Biochemist: The target is a TonB family protein from Massilia: MRHFLSTACLLMLAQPAPAQDAIPARIRASVVAGSCPAPQWPGTGMRIESLDTFKIALVIAPDGRVLKARVEQSGGGRPWDEAVIKALSACRFLPGRRGGKPVQDIIKMQYVWTLD

The starting antibody Fv, numbered sequentially along each chain, is: VH: EVKLVESGGGLVKLGGSLKLSCAASGFDFDEYAMSWVRQTPEKRLELVAAINEFGDKIYYPDTVKGLFTISRDNAKNTLYLQMSRLKSEDTALYYCTRDQVGGFDGTDFAYWGQGTSVTVSS VL: DIVLTQSTSSLSASLGDRVTITCRASQDINKYLSWYQQRPDGTVKLLIYYASYLQSGVPSRFSGSGSGTDYSLTITNLEQEDIATYFCQQHDDSSPSTFGGGTKLEIK

Structure prediction before any mutation:
Amino acid sequence: MRHFLSTACLLMLAQPAPAQDAIPARIRASVVAGSCPAPQWPGTGMRIESLDTFKIALVIAPDGRVLKARVEQSGGGRPWDEAVIKALSACRFLPGRRGGKPVQDIIKMQYVWTLD
Amino acid sequence: EVKLVESGGGLVKLGGSLKLSCAASGFDFDEYAMSWVRQTPEKRLELVAAINEFGDKIYYPDTVKGLFTISRDNAKNTLYLQMSRLKSEDTALYYCTRDQVGGFDGTDFAYWGQGTSVTVSS
Amino acid sequence: DIVLTQSTSSLSASLGDRVTITCRASQDINKYLSWYQQRPDGTVKLLIYYASYLQSGVPSRFSGSGSGTDYSLTITNLEQEDIATYFCQQHDDSSPSTFGGGTKLEIK
């Protein structure tokens, strides 16, 4: 059975794989520099010996709103993670774009909370 | 254009095994979470597995945990579903789906393949 | 698990009509609700996410609304291509993602 080998089939395969720009241009969501407030210390007199780097993923709507946040790496456990999320969610964001149109995108952010 | 093509479905006996594949193109595969969603003969939709873009975070509902294994090969732009000890209730049309964003298991199923049919018979 | 109820399983309408399909969640899902269109040939497309955001490439005659437990999909100016089954889906973090039972839309 093996009629795949016609010269016409070869010519079709020689075309750049659908030069039809298979992947539209992508611009990732970004944060506006200087727009992020500092996180607030959890307000209960809580003490912690050290904090690690916080890694937070934020889903950014086409209009720049934060739709969802998830902790990818906890920096100090729930009260501190929530404070960092609250601060990062208050930043100003530019949405991602695909083919010039704003689209939903994810931005992954790191935060180092300095204790000095 | 985003394209997802499932394969590997078919007729399988009760208690058997089957491995589904999903060939992906038209996007940067390693940037997106992927999922398998099935549609039962009663037309109900069910998430059966999800995997993040890195392959290191995976979700299964209790109904298939320990029986199904999702995996991905980012070098081959391919998603897999290994199914074991198949039961009659696993008869369904299995769709490969791409999430809207990466790293959020079971969020929005933004793009769907055509589905591959699995029939489990006694 | 969060149960999504689409109380109408089948719905008939005429071309040009406005139709509304509802979805009720068993608990607050914080607008983490999406709508999907499954055409008779089995093709599935995302229409609406986060209750009211229109997916790219979806005609503006589709819209979504709601909050809390009550959500709806509205189609205006109904066209032949809109013959399909419509599913809601939630992905609130408190529960695994689940789907409604579907609403089949037919043209008279």

Structural biologist: All structures and binding effects here are computed predictions; none is measured.

Biochemist: The first step puts isoleucine in place of heavy-chain Phe27 and serine in place of heavy-chain Asp105. The old residues graze target Ile23 and Arg70, respectively. What happens?

Structural biologist: The design ranks better and becomes the incumbent. Both new side chains keep those faint contacts, so the interface offers no clear explanation.

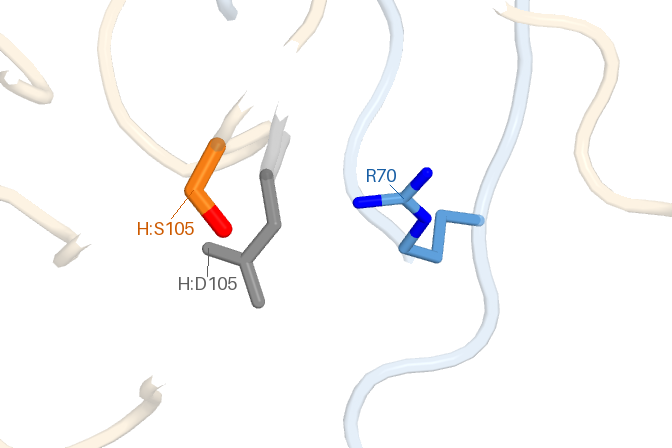
Serine in place of heavy-chain Asp105 near target Arg70, with the old side chain gray, the new one orange and the target's residues blue. Here and below, any dashes link polar atoms that lie close in one sampled model; the text follows the consensus of the predictions, so the two can differ.

Biochemist: Next comes glutamate in place of both heavy-chain Asp28 and Asp108. The former lies against target Ile23 and forms a salt bridge with Arg98; the latter brushes target Gln104.

Structural biologist: That is a predicted gain, and both edits carry forward. Glu28 preserves the old contacts, while Glu108 adds a hydrogen bond to target Gln104. Glutamate's extra reach may help, though neither edit is isolated.

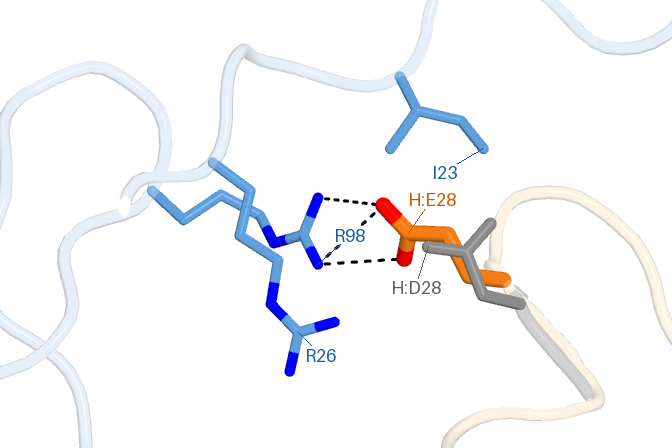
Glutamate in place of heavy-chain Asp28, with target Ile23, Arg26 and Arg98.

Biochemist: What about valine in place of heavy-chain Gly102, which skims target Ile106, and isoleucine in place of light-chain His91, whose backbone and side chain hydrogen-bond to target Lys68?

Structural biologist: It ranks worse, so the incumbent stays. Ile91 retains only the backbone bond, and Val102 makes just glancing contacts. Heavy-chain Glu31 and Glu53 also lose salt bridges to target Arg28 and Lys108. Lost polar contacts may outweigh the small gains nearby.

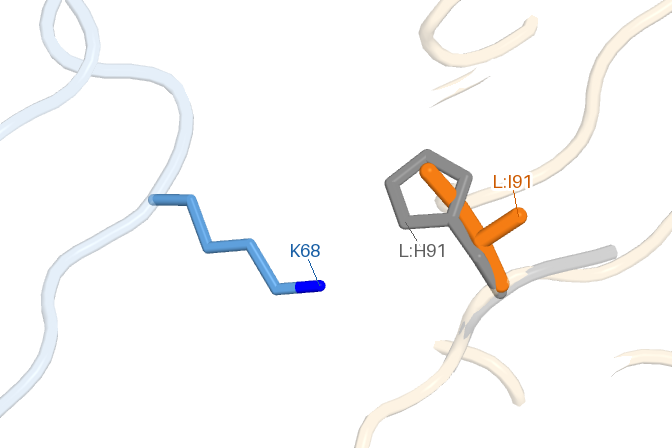
Isoleucine in place of light-chain His91, with target Lys68.

Biochemist: Now we have arginine in place of heavy-chain Gly103, loosely touching target Arg70 and Ile106, and glutamine in place of light-chain Asp93, which pairs with target Lys68 and Arg70.

Structural biologist: The predicted loss is large, and no reliable binding arrangement emerges. Removing a negative charge and adding a positive one beside this basic patch could both hurt.

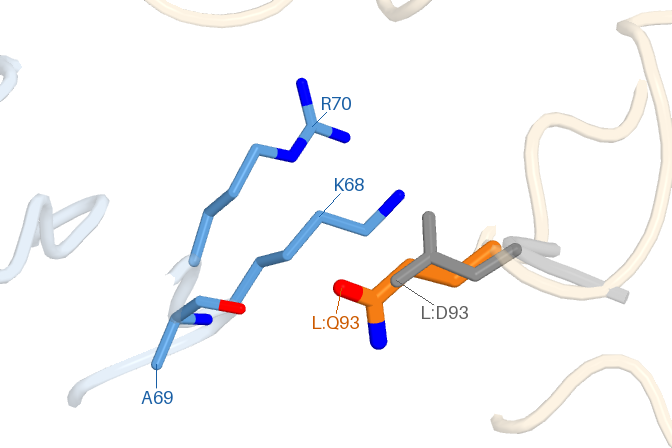
Glutamine in place of light-chain Asp93, laid onto the earlier design's pose, with target Lys68, Ala69 and Arg70.

Biochemist: This step has tyrosine in place of heavy-chain Glu31, salt-bridged to target Arg26 and Arg28, and glutamine in place of light-chain Tyr32, which rests against target Lys68 and hydrogen-bonds to Leu67's backbone.

Structural biologist: It is expected to reduce affinity sharply. Tyr31 leans on target Arg26 but offers no countercharge. Gln32 hydrogen-bonds to target Lys68 while giving up the Leu67 bond. Either exchange could be costly.

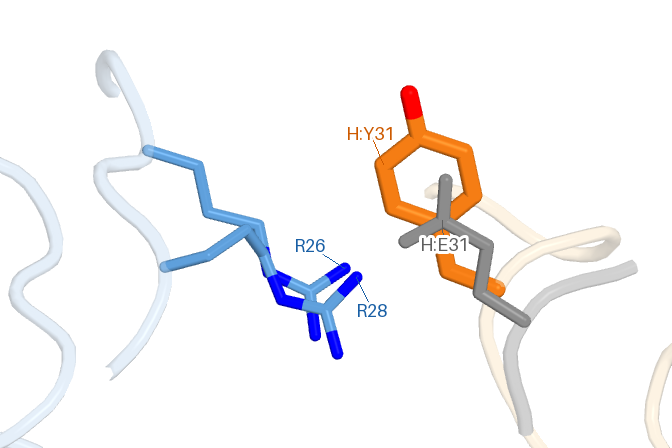
Tyrosine in place of heavy-chain Glu31, with target Arg26 and Arg28.

Biochemist: And serine in place of heavy-chain Phe104, with leucine in place of light-chain Tyr32? That CDR-H3 phenylalanine nestles among target Ala57, Val59, Lys68, Ala69, Arg70 and Ile106; the tyrosine holds target Leu67 and Lys68.

Structural biologist: The pair ranks far worse, without a dependable model of the complex. Serine probably leaves a largely nonpolar patch uncovered, and leucine lacks tyrosine's hydrogen-bonding hydroxyl.

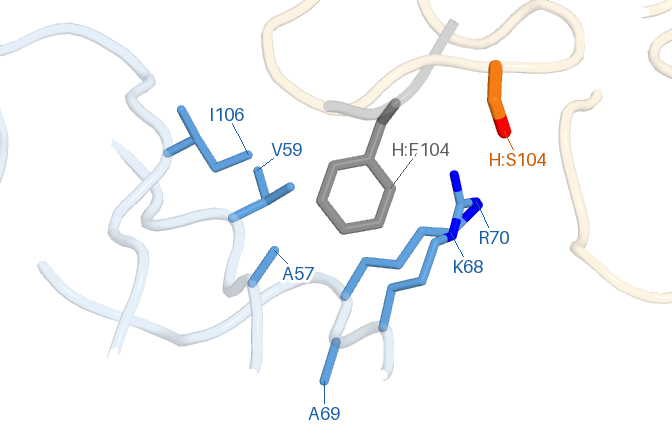
Serine in place of heavy-chain Phe104, laid onto the earlier design's pose, with target Ala57, Val59, Lys68, Ala69, Arg70 and Ile106.

Biochemist: Take arginine in place of light-chain Tyr53 and aspartate in place of light-chain His91. The tyrosine covers target Ala61, Pro62, Asp63 and Leu67, hydrogen-bonding to Asp63; the histidine bonds to target Lys68.

Structural biologist: A large predicted loss follows, and the binder's placement becomes uncertain. Both new charges look complementary on paper, but perhaps cannot replace the fit of the rings.

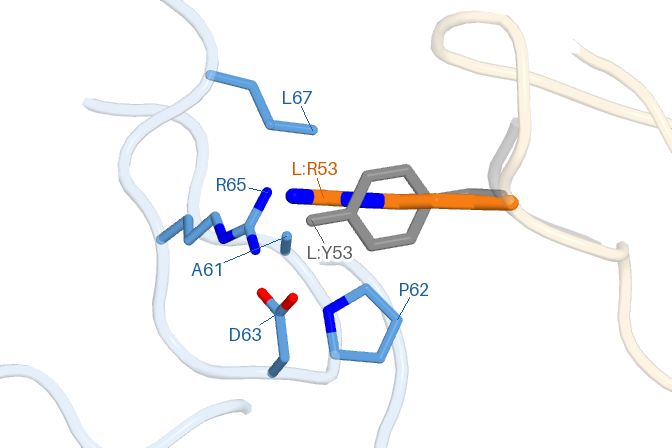
Arginine in place of light-chain Tyr53, laid onto the earlier design's pose, with target Ala61, Pro62, Asp63, Arg65 and Leu67.

Biochemist: How does aspartate in place of heavy-chain Gly102, beside target Ile106, fare with histidine in place of light-chain Tyr49, a framework residue resting on target Gln104?

Structural biologist: That ranks far worse. His49 hydrogen-bonds to target Gln104. Asp102 forms a salt bridge with target Arg28 but also approaches target Asp105, which may repel it. Heavy-chain salt bridges reshuffle too, with Glu31 taking target Arg98 from Glu28.

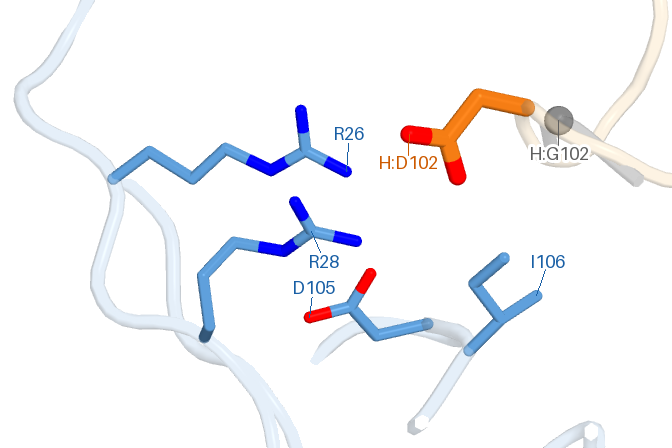
Aspartate in place of heavy-chain Gly102, with target Arg26, Arg28, Asp105 and Ile106.

Biochemist: Then there is valine in place of heavy-chain Glu31, partner to target Arg26 and Arg28, and histidine in place of heavy-chain Gly103, near target Arg70 and Ile106.

Structural biologist: Together they are expected to reduce affinity greatly. His103 hydrogen-bonds to target Glu72 and meets Ile106 and Lys108, but Val31 merely brushes target Arg26. Both variants lacking Glu31 fare badly, suggesting its charge matters, although each carries another edit.

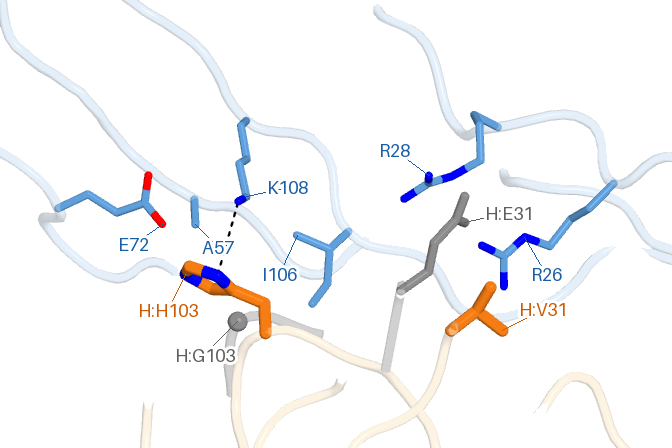
Histidine in place of heavy-chain Gly103 and valine in place of heavy-chain Glu31, with target Arg26, Arg28, Ala57, Glu72, Ile106 and Lys108.

Biochemist: Suppose we have glutamine in place of heavy-chain Phe104, on the patch around target Val59, and tryptophan in place of light-chain Tyr32, at target Leu67 and Lys68.

Structural biologist: The result ranks worse. The glutamine keeps contact only with target Arg70. Trp32 lies against target Leu67 and Lys68 without the backbone bond, and light-chain His91 loses its bonds to Lys68. Poorer nonpolar coverage and lost hydrogen bonds may both contribute.

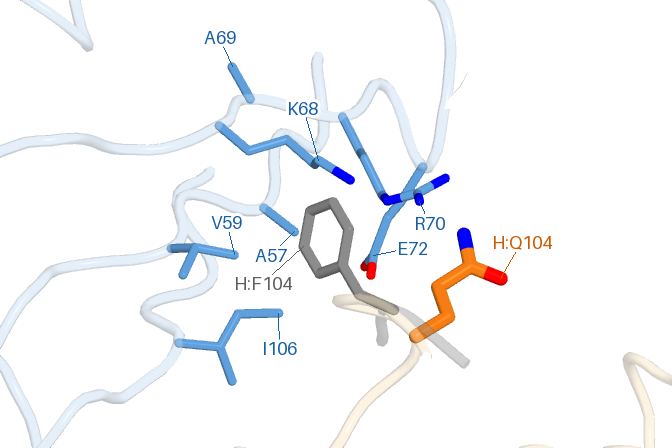
Glutamine in place of heavy-chain Phe104, with target Ala57, Val59, Lys68, Ala69, Arg70, Glu72 and Ile106.

Biochemist: What of methionine in place of heavy-chain Ile27, grazing target Ile23, and glutamine in place of heavy-chain Gly103, grazing target Arg70 and Ile106?

Structural biologist: The ranking is essentially unchanged, and the incumbent stands. Met27 remains peripheral, while Gln103 hydrogen-bonds to target Glu72 and touches Ile106 and Lys108. There seems to be room at 103, but these added contacts bring no evident net benefit.

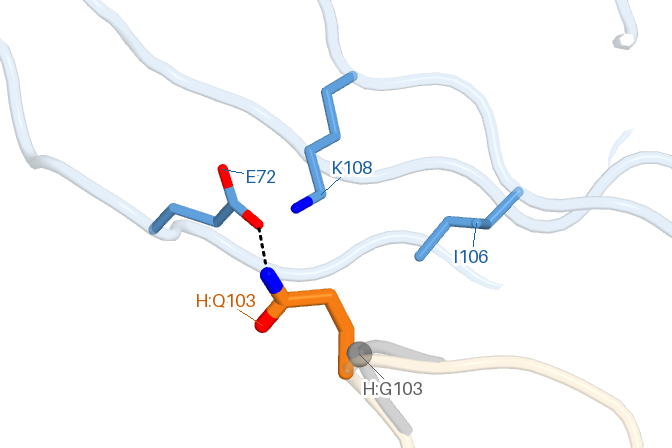
Glutamine in place of heavy-chain Gly103, with target Glu72, Ile106 and Lys108.

Biochemist: Consider tyrosine in place of heavy-chain Val101, which sits against target Gln104 and Asp105, plus serine in place of light-chain Asp93, the partner of target Lys68 and Arg70.

Structural biologist: This gives a large predicted loss and no trustworthy complex. Tyrosine may be too bulky, and serine cannot form salt bridges. Both Asp93 replacements end this way, though neither comes alone.

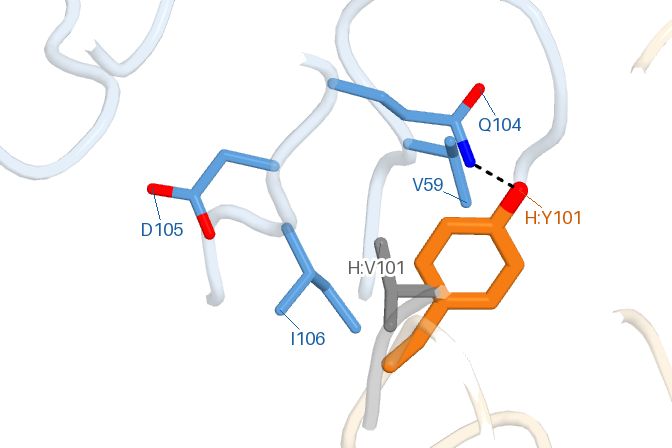
Tyrosine in place of heavy-chain Val101, laid onto the earlier design's pose, with target Val59, Gln104, Asp105 and Ile106.

Biochemist: Here the only edit is serine in place of light-chain Tyr53, which spans target Ala61 through Asp63 and Leu67 and hydrogen-bonds to Asp63.

Structural biologist: It ranks far worse, with no convincing placement on the target. This isolates the tyrosine's importance. Serine has a hydroxyl too, so the ring's surface and reach probably matter, consistent with the arginine variant.

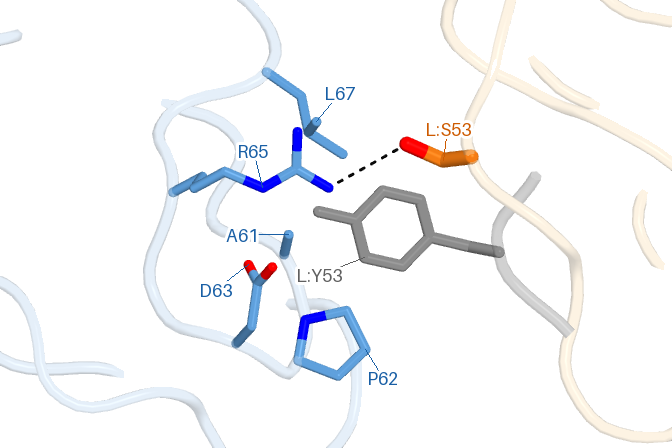
Serine in place of light-chain Tyr53, laid onto the earlier design's pose, with target Ala61, Pro62, Asp63, Arg65 and Leu67.

Biochemist: And leucine in place of heavy-chain Glu108, which hydrogen-bonds to target Gln104?

Structural biologist: That edit is expected to reduce affinity. Leucine only skims the target's glutamine, as the original aspartate does. This position apparently needs both length and a polar tip.

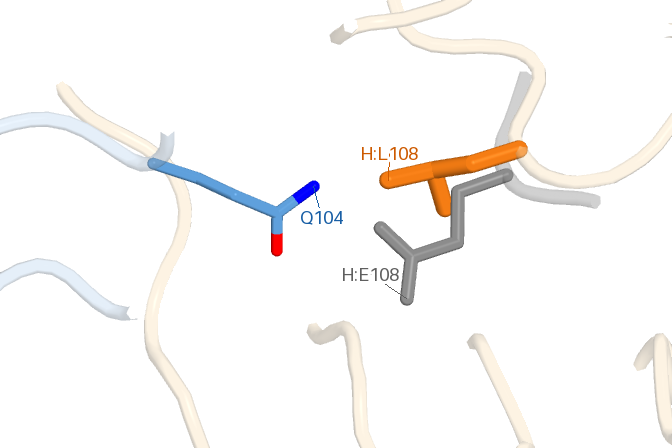
Leucine in place of heavy-chain Glu108, with target Gln104.

Biochemist: What follows from proline in place of heavy-chain Gly102, in faint contact with target Ile106?

Structural biologist: It is expected to enhance affinity, and becomes the incumbent. Proline lightly touches target Arg26, Arg28, Gln104, Asp105 and Ile106, and the backbone of heavy-chain Ser105 gains a hydrogen bond to target Arg70. Salt bridges to target Arg28 and Lys108 disappear, so they seem dispensable. The valine variant gains the same backbone bond, so proline's advantage may lie in stiffening CDR-H3.

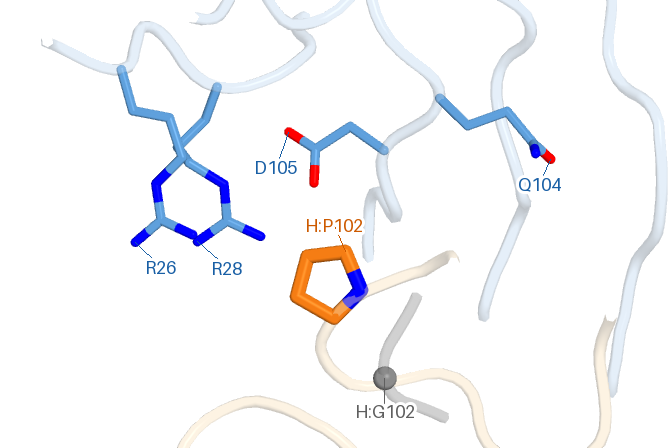
Proline in place of heavy-chain Gly102, with target Arg26, Arg28, Gln104 and Asp105.

Biochemist: Next is lysine in place of heavy-chain Glu28, which contacts target Ile23 and pairs with Arg98, and methionine in place of heavy-chain Phe104, on the patch around target Val59.

Structural biologist: The combination is a predicted loss. Lys28 keeps the Ile23 contact but drops the salt bridge, which heavy-chain Glu31 picks up. Met104 reaches target Val59, Arg70 and Ile106, but misses Ala57 and Lys68. The charge reversal or the thinner coverage could be responsible.

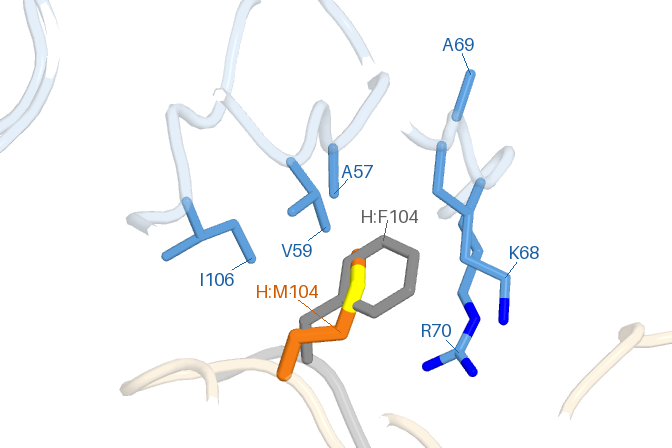
Methionine in place of heavy-chain Phe104, with target Ala57, Val59, Lys68, Ala69, Arg70 and Ile106.

Biochemist: How about leucine in place of heavy-chain Pro102, with its light contacts to target Arg26, Arg28 and Gln104 through Ile106?

Structural biologist: It ranks far worse, so proline stays. Leucine presses against target Ile106, while heavy-chain Val101 loses that contact, heavy-chain Ser105 its bond to target Arg70, and light-chain Tyr49 its contact with target Leu67. Loop shape probably matters more here than hydrophobic bulk.

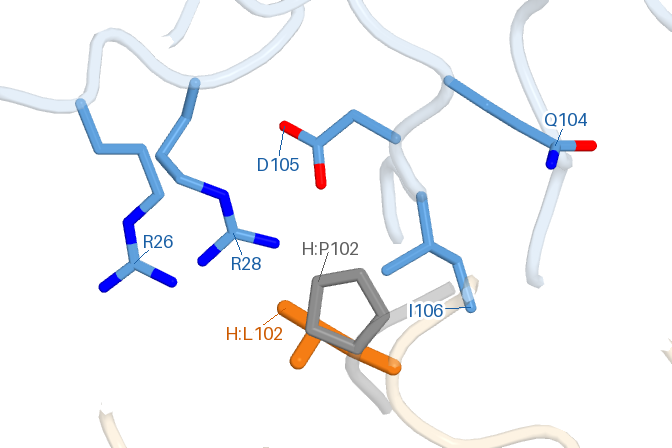
Leucine in place of heavy-chain Pro102, with target Arg26, Arg28, Gln104, Asp105 and Ile106.

Biochemist: Which design is best overall?

Structural biologist: The one with heavy-chain Ile27, Glu28, Pro102, Ser105 and Glu108 and the original light chain. It ranks far better than the start, with a confidently predicted interface: VH: EVKLVESGGGLVKLGGSLKLSCAASGIEFDEYAMSWVRQTPEKRLELVAAINEFGDKIYYPDTVKGLFTISRDNAKNTLYLQMSRLKSEDTALYYCTRDQVPGFSGTEFAYWGQGTSVTVSS VL: DIVLTQSTSSLSASLGDRVTITCRASQDINKYLSWYQQRPDGTVKLLIYYASYLQSGVPSRFSGSGSGTDYSLTITNLEQEDIATYFCQQHDDSSPSTFGGGTKLEIK

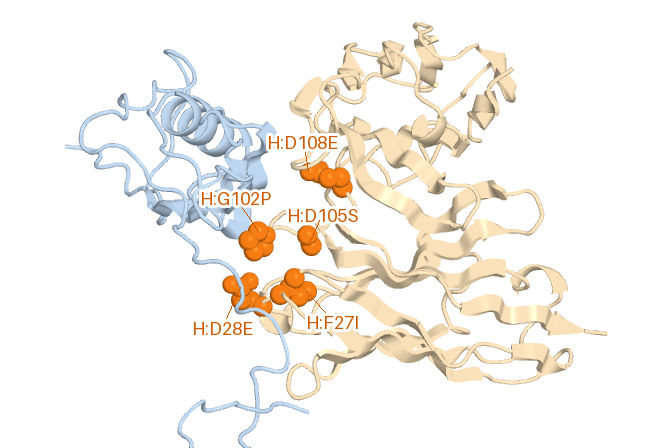
The whole final complex, with the target pale blue, the binder pale orange and side chains that differ from the start as orange spheres.

Biochemist: So what does this target want from a binder?

Structural biologist: The predictions favor acidic side chains facing its basic residues: heavy-chain Glu28 at Arg98, heavy-chain Glu31 at Arg26, and light-chain Asp93 at Lys68 and Arg70. They favor rings along its strands and the neighboring loop: heavy-chain Phe104 over Val59 and Ile106, light-chain Tyr53 at Asp63 and Leu67, and light-chain Tyr32 and His91 at Lys68. In the heavy chain, compact Val101, rigid Pro102 and long, polar Glu108 suit the region around target Gln104.

Single edits support Tyr53, Pro102 and Glu108 most directly; the rest is inferred from paired edits and contacts. The predictions disfavor removing those acids, replacing those rings, or putting bulk or negative charge at heavy-chain 102.